The target was a plasmid stabilization protein from Flavobacterium: MKIIWSKTSRLTLNEIINYIESNFGYLTAEKYYFSVVEAVENIGLNPELFPLFNVDEEIRRAVVKKKTVLYYKVFQNDIILLAFYDVRKGEHKL

The starting binder was a nanobody: EVQLVESGGGVVQPGRSLRLSCAASGFTIDDYAMHWVRQAPGKGLEWIGNINFIGHPGYNPSLKSLVTISRDDSTNTLYLQMNSLRAEDTAIYYCARSKDSYGGGRGAILDYWGKGTLVTVSS

Co-folded model of the target and the binder:
Amino acid sequence: MKIIWSKTSRLTLNEIINYIESNFGYLTAEKYYFSVVEAVENIGLNPELFPLFNVDEEIRRAVVKKKTVLYYKVFQNDIILLAFYDVRKGEHKL
Amino acid sequence: EVQLVESGGGVVQPGRSLRLSCAASGFTIDDYAMHWVRQAPGKGLEWIGNINFIGHPGYNPSLKSLVTISRDDSTNTLYLQMNSLRAEDTAIYYCARSKDSYGGGRGAILDYWGKGTLVTVSS
Repeated sequence: MKIIWSKTSRLTLNEIINYIESNFGYLTAEKYYFSVVEAVENIGLNPELFPLFNVDEEIRRAVVKKKTVLYYKVFQNDIILLAFYDVRKGEHKL
Repeated sequence: EVQLVESGGGVVQPGRSLRLSCAASGFTIDDYAMHWVRQAPGKGLEWIGNINFIGHPGYNPSLKSLVTISRDDSTNTLYLQMNSLRAEDTAIYYCARSKDSYGGGRGAILDYWGKGTLVTVSS
């Protein structure tokens, strides 16, 4: 299956990575980024790994790194990444 | 055909600023990590930094206060802003694409390179 990064997923991950870099430095932010990428690749290998969050829209919620969640869906044999959020700040409605 | 074309090089005085451009064609720049690398006369390649596919920049620690990497996805163009230029910044500057779409930092394998643009910092 192909992994498609939506504009919102790129933007929201970038915001998390910027926060980590500002508070913990570049090397920590880089490690965090690649850990998230690894988790995304694992979803690619098993798209139903995480439970449905929204049954009507078939959106799944994954805890991909500690305090970071990913919303994604499977559509037409593609995996569409929708958004990343920091669980401590609350999650925005999709 | 993948192509990378650098521009904006030339002779500049010490202490001045310069912005280099890298026009990309044959692929969409925001799908890859894009890198800047330079080579001073008689020296090896020096990694300057990158911008990963989500738009987060990374820099060589020795250069990070002097450089900024950005991109404009609408024009498919990568930029390198250099400030407070010194004679040791004289080099050929290359833009390059990471082979892996997600990129790697300093150790990334770079599969496509531009021809380079020469920057000479001279009084």

Residues are numbered sequentially along each chain, not by an antibody scheme. Structures and outcomes alike were computed rather than measured, with each substitution judged from its predicted interface.

The site was a mostly helical face, bordered by a strand carrying target W5. From the binder's CDR2, F53 and I54 lay against a patch formed by target W5, R10, L13, N14 and Y33, while binder H56 reached the polar side chains of target N14, N18 and E21. In CDR1, D31 formed a salt bridge with target R10, and in CDR3, Y102 rested against target W5, V37 and E41.

## Design 1: all three loops

D30->E, H56->Y, P57->T and S101->Q together raised computed binding. Histidine 56 had hydrogen-bonded to target N14, N18 and E21. Tyrosine kept only the bond to E21, but its larger ring extended the packing to target Y26. Binder E30 kept the backbone hydrogen bond to target R10, while T57 and Q101 of the binder made little or no contact. The tyrosine was a plausible cause, though not isolated, and all four substitutions passed into the incumbent, the best design so far.

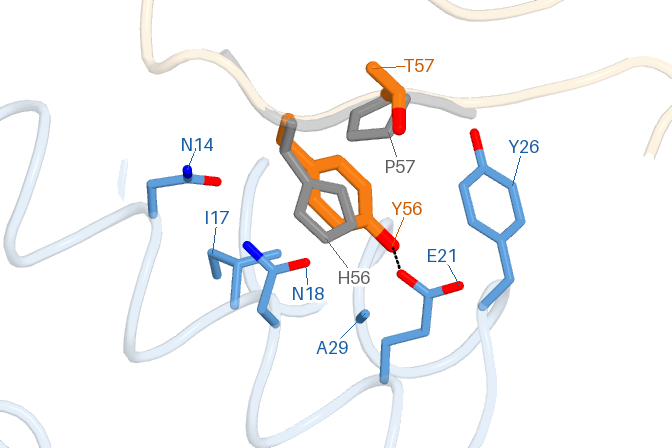
H56->Y and P57->T near target N18, E21 and Y26, with old side chains gray, new ones orange and target residues blue. Dashes in these pictures mark polar contacts in a single prediction; some don't hold up in repeat predictions, and the text doesn't count them.

## Design 2: CDR1 and CDR2

E30->A, I54->F, G55->A and Y56->V came out far behind in the prediction. No reliable pose emerged. Binder I54 had nestled among target W5, L13 and Y33, where a ring may not have fitted, and valine could not replace the hydrogen bond from binder Y56 to target E21.

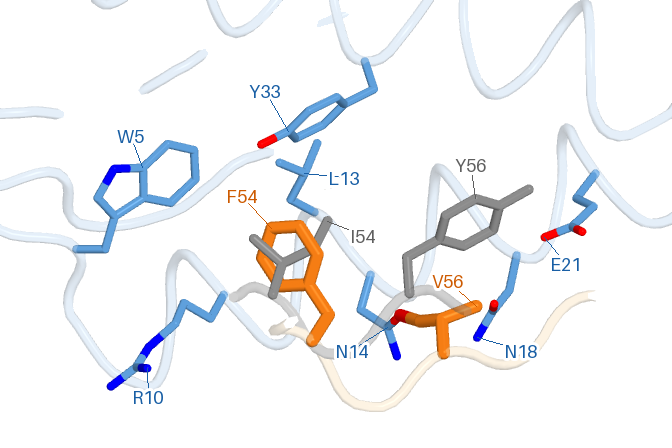
I54->F and Y56->V with target W5, L13, E21 and Y33.

## Design 3: tyrosines in CDR2

With N52->V, F53->Y, I54->Y and T57->Y, predicted affinity fell sharply. The binder could not be placed with confidence. Added bulk and hydroxyls may have disrupted the packing of binder F53 and I54 against target W5 and Y33.

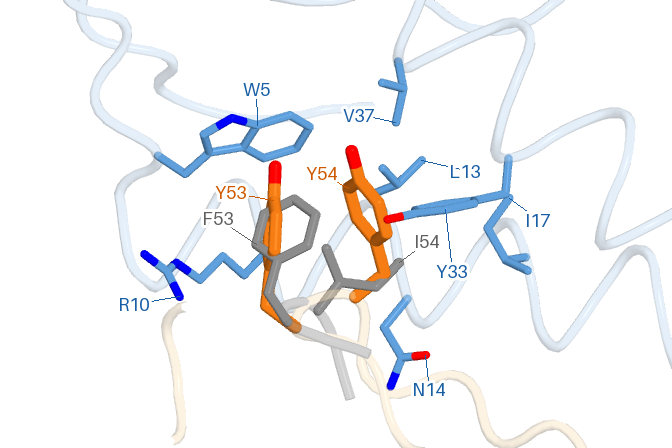
I54->Y and F53->Y laid onto the incumbent's pose, beside target W5, L13 and Y33.

## Design 4: charges and rings

D31->Y, F53->W, I54->D and G105->K scored far below the incumbent. The pose was too uncertain to read. Removing the acid paired with target R10 and putting a carboxylate beside target L13 were both likely liabilities.

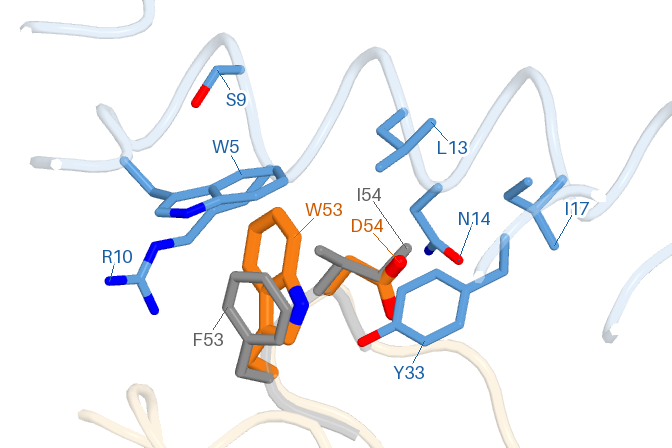
I54->D and F53->W superposed on the incumbent's pose, near target W5, R10 and L13.

## Design 5: CDR2 and position 105

Computed binding went down steeply with N52->V, I54->E, Y56->W and G105->Y. Again no dependable complex was predicted. Burying an acid where binder I54 had met hydrophobic side chains was probably costly, although the other substitutions could have contributed.

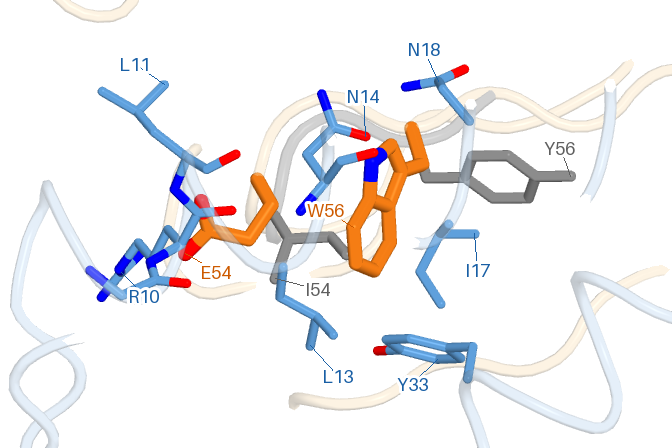
Y56->W and I54->E overlaid on the incumbent's pose, with target L13, I17 and Y33.

## Design 6: phenylalanine at 102

Y102->F alone was predicted to bind worse. This CDR3 residue kept its backbone hydrogen bond to target Y33 and its contact with V37, but lost the hydrogen bond to target W5 and the packing against W5 and E41. The hydroxyl apparently helped seat the ring.

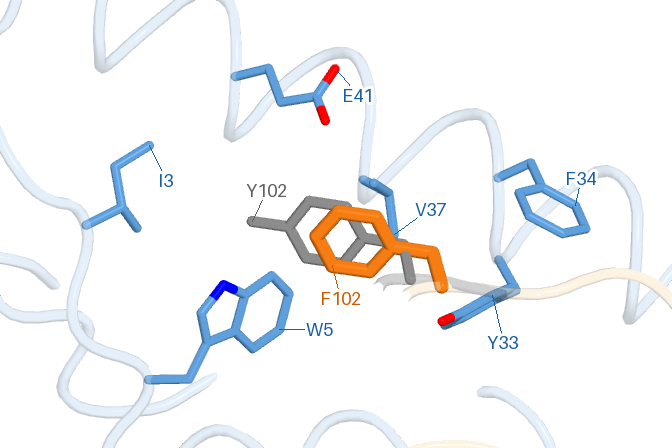
Y102->F among target W5, Y33, V37 and E41.

## Design 7: positions 58 and 102

G58->L with Y102->D came out behind in the prediction. In CDR2, leucine gained packing against target Y26, E30 and F34 and a backbone hydrogen bond to Y26. Aspartate, however, lost contact with target W5 and brought a negative charge close to target E41, which may have outweighed anything the leucine offered.

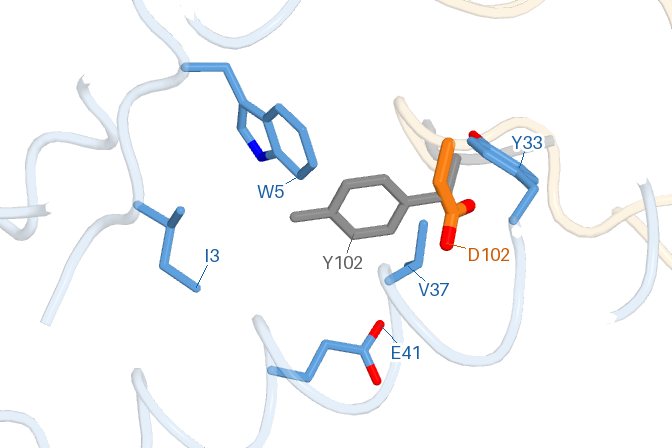
Y102->D beside target W5, V37 and E41.

## Design 8: lysine at 56

Predicted affinity fell with Y56->K. Lysine formed a salt bridge with target E21 and a hydrogen bond to N18, but gave up the ring's packing against target E21 and Y26. The binder's framework K64 also lost its own salt bridge to E21, so the new ion pair may merely have replaced an existing one.

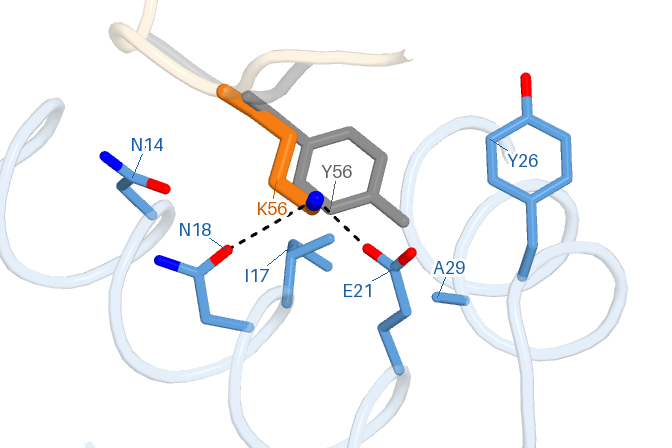
Y56->K with target I17, N18, E21 and Y26.

## Design 9: leucine at 56

Y56->L scored far below the incumbent. Leucine lay against target I17 and Y33 but no longer engaged N18, E21 or Y26, and binder K64 again lost its salt bridge. Since lysine had cost less, the position seemed to need reach and a polar group as well as hydrophobic surface.

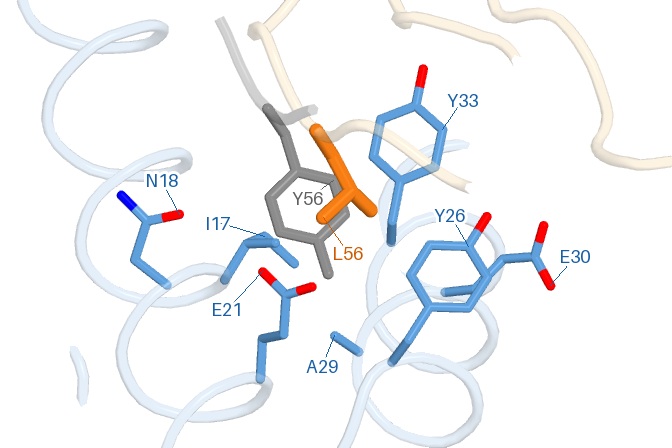
Y56->L with target I17, E21, Y26 and Y33.

## Design 10: aspartate at 30

The reversion E30->D left computed binding about level. Either CDR1 acid hydrogen-bonded to target R10 through its backbone, which probably explained why side-chain length mattered little. The incumbent kept glutamate.

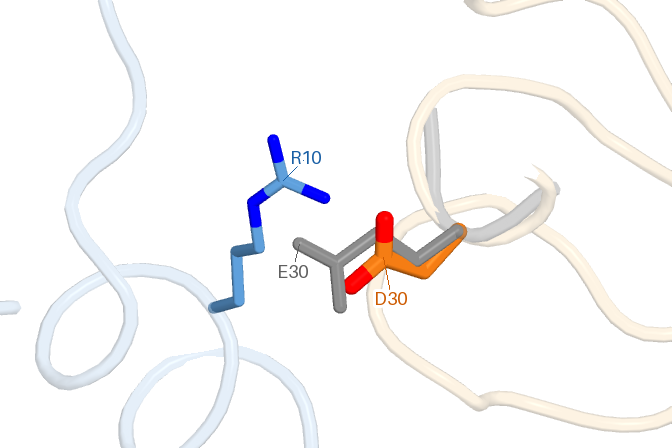
Binder E30->D beside target R10.

## Design 11: serine at 54

I54->S alone was predicted to bind far worse. Isoleucine had contacted target W5, R10, L13, N14 and Y33, and with small, polar serine no convincing pose remained. This was the clearest evidence that binder I54 served as a hydrophobic anchor.

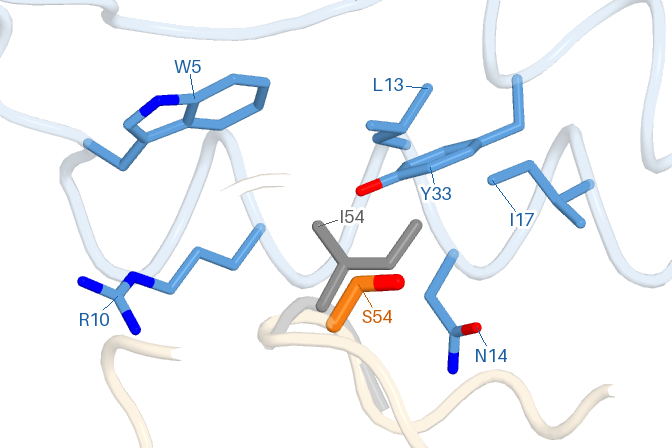
I54->S amid target W5, R10, L13, N14 and Y33.

## Design 12: arginines in CDR2

N52->R, F53->L, Y56->R and G58->A sent predicted affinity down sharply. Binder R52 and R56 formed salt bridges with target E30 and E21, respectively. However, binder L53 lacked the phenylalanine's contact with target Y33, packing at position 56 shrank to target I17, and binder K64 lost its salt bridge. New ion pairs apparently did not make up for the aromatic rings.

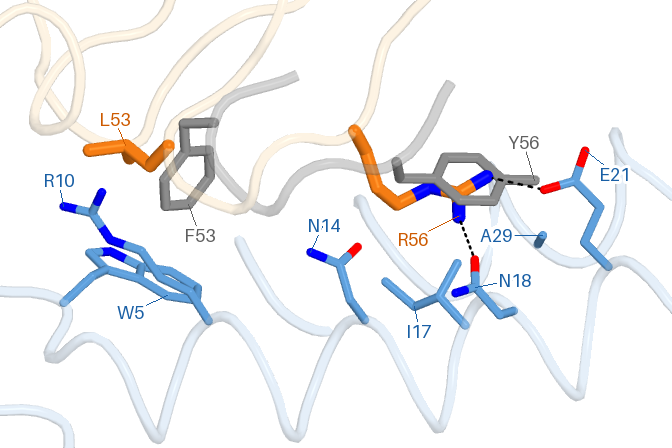
Y56->R and F53->L near target W5, R10, I17 and E21.

## Design 13: alanine at 58

On its own, G58->A came out ahead in the prediction and became the incumbent. Glycine had only grazed target Y26, whereas alanine packed against it, suggesting that the methyl filled a small gap. Elsewhere, target R10 gained a salt bridge to binder E30 and lost its packing with binder F53. The accompanying substitutions in design 12 had presumably masked this benefit.

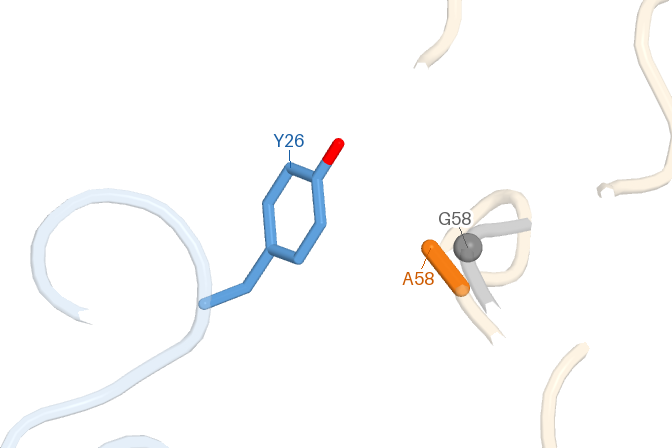
G58->A next to target Y26.

## Design 14: positions 104 and 111

Computed binding went up with G104->S and D111->A, and both CDR3 substitutions were carried forward. Where glycine had brushed target F34, serine rested against target Y33, although the salt bridge from binder E30 to target R10 disappeared. Position 111 made no lasting contact before or after, but an effect on loop shape could not be excluded.

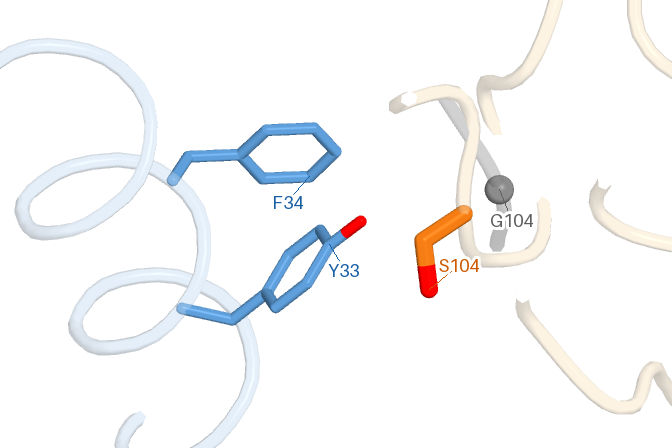
G104->S beside target Y33 and F34.

## Design 15: positions 56 and 105

Y56->W with G105->L scored below the new incumbent. Tryptophan kept the hydrogen bond to target E21 and spread onto target Y26, A29, E30 and Y33, while leucine reached target F34. Packing against target N18 and E21 was lost, as was the contact made by binder S104. With so much gained, the contacts did not clearly explain the decline.

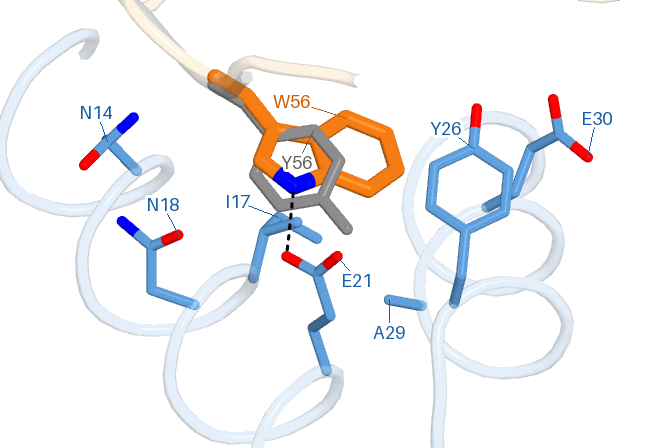
Y56->W with target I17, E21, Y26, A29 and E30.

## Design 16: histidines and arginines

N52->H, F53->R, G55->H and Y102->R were predicted to bind far worse. No trustworthy pose was found. Arginines replaced both binder rings that had lain against target W5, probably a poor match for that largely hydrophobic surface, though the histidines could have shared the blame.

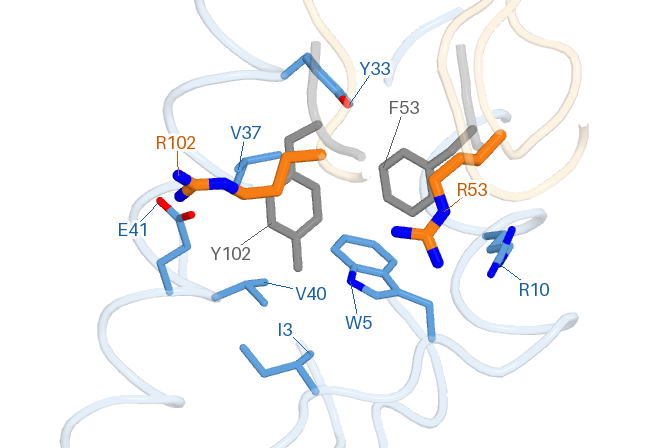
Y102->R and F53->R laid onto the incumbent's pose, near target W5, R10, V37 and E41.

## Design 17: tyrosine at 52

N52->Y left predicted affinity essentially unchanged, and the incumbent stood. Asparagine had by now only skimmed target Y33, whereas tyrosine hydrogen-bonded to target E30 and packed against it, Y33 and F34. These gains may have been offset, since binder S104 lost its packing and binder F53 lost a backbone hydrogen bond to target R10.

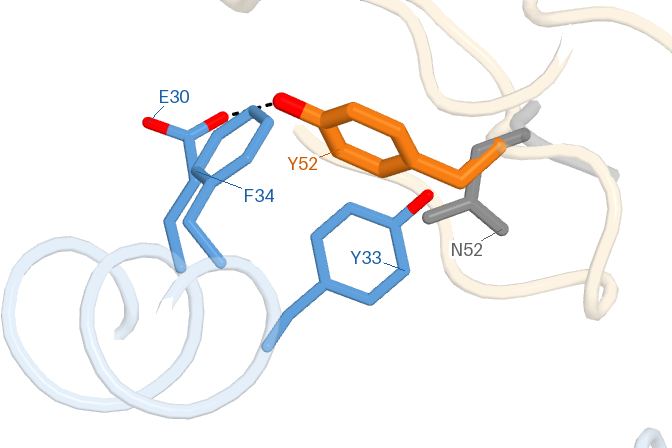
N52->Y beside target E30, Y33 and F34.

## What the predictions favored

Design 14 was the best overall and was predicted to bind far better than the start. It carried D30->E, H56->Y, P57->T, G58->A, S101->Q, G104->S and D111->A.

Its sequence was: EVQLVESGGGVVQPGRSLRLSCAASGFTIEDYAMHWVRQAPGKGLEWIGNINFIGYTAYNPSLKSLVTISRDDSTNTLYLQMNSLRAEDTAIYYCARSKDQYGSGRGAILAYWGKGTLVTVSS

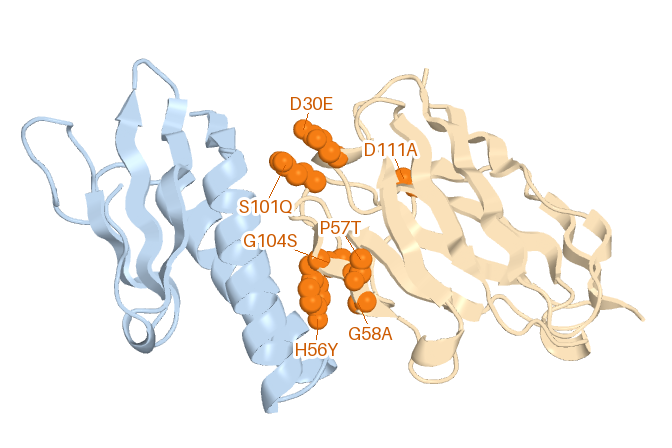
The final complex, with the target pale blue, the binder pale orange and side chains that differ from the start as orange spheres.

The predictions favored a hydrophobic center, with binder I54 against target W5, L13 and Y33, and binder F53 alongside, though F53 was never changed alone. On either side they preferred tyrosines, which could both pack and hydrogen-bond: binder Y56 at target I17, N18 and E21, and binder Y102 at target W5, V37 and E41. Binder D31 and K64 supplied charges complementary to target R10 and E21. At the rim, a small alanine at binder position 58 suited target Y26, and serine at 104 may have helped against target Y33.

They disfavored a small polar residue at binder position 54, lysine or leucine at 56, and loss of the hydroxyl at 102. Every design that put a charge at 53, 54 or 102 also fell behind, although always with other substitutions. Extra contacts from large side chains did not reliably raise computed binding, and the gains after design 1 came from small substitutions that left the central residues in place.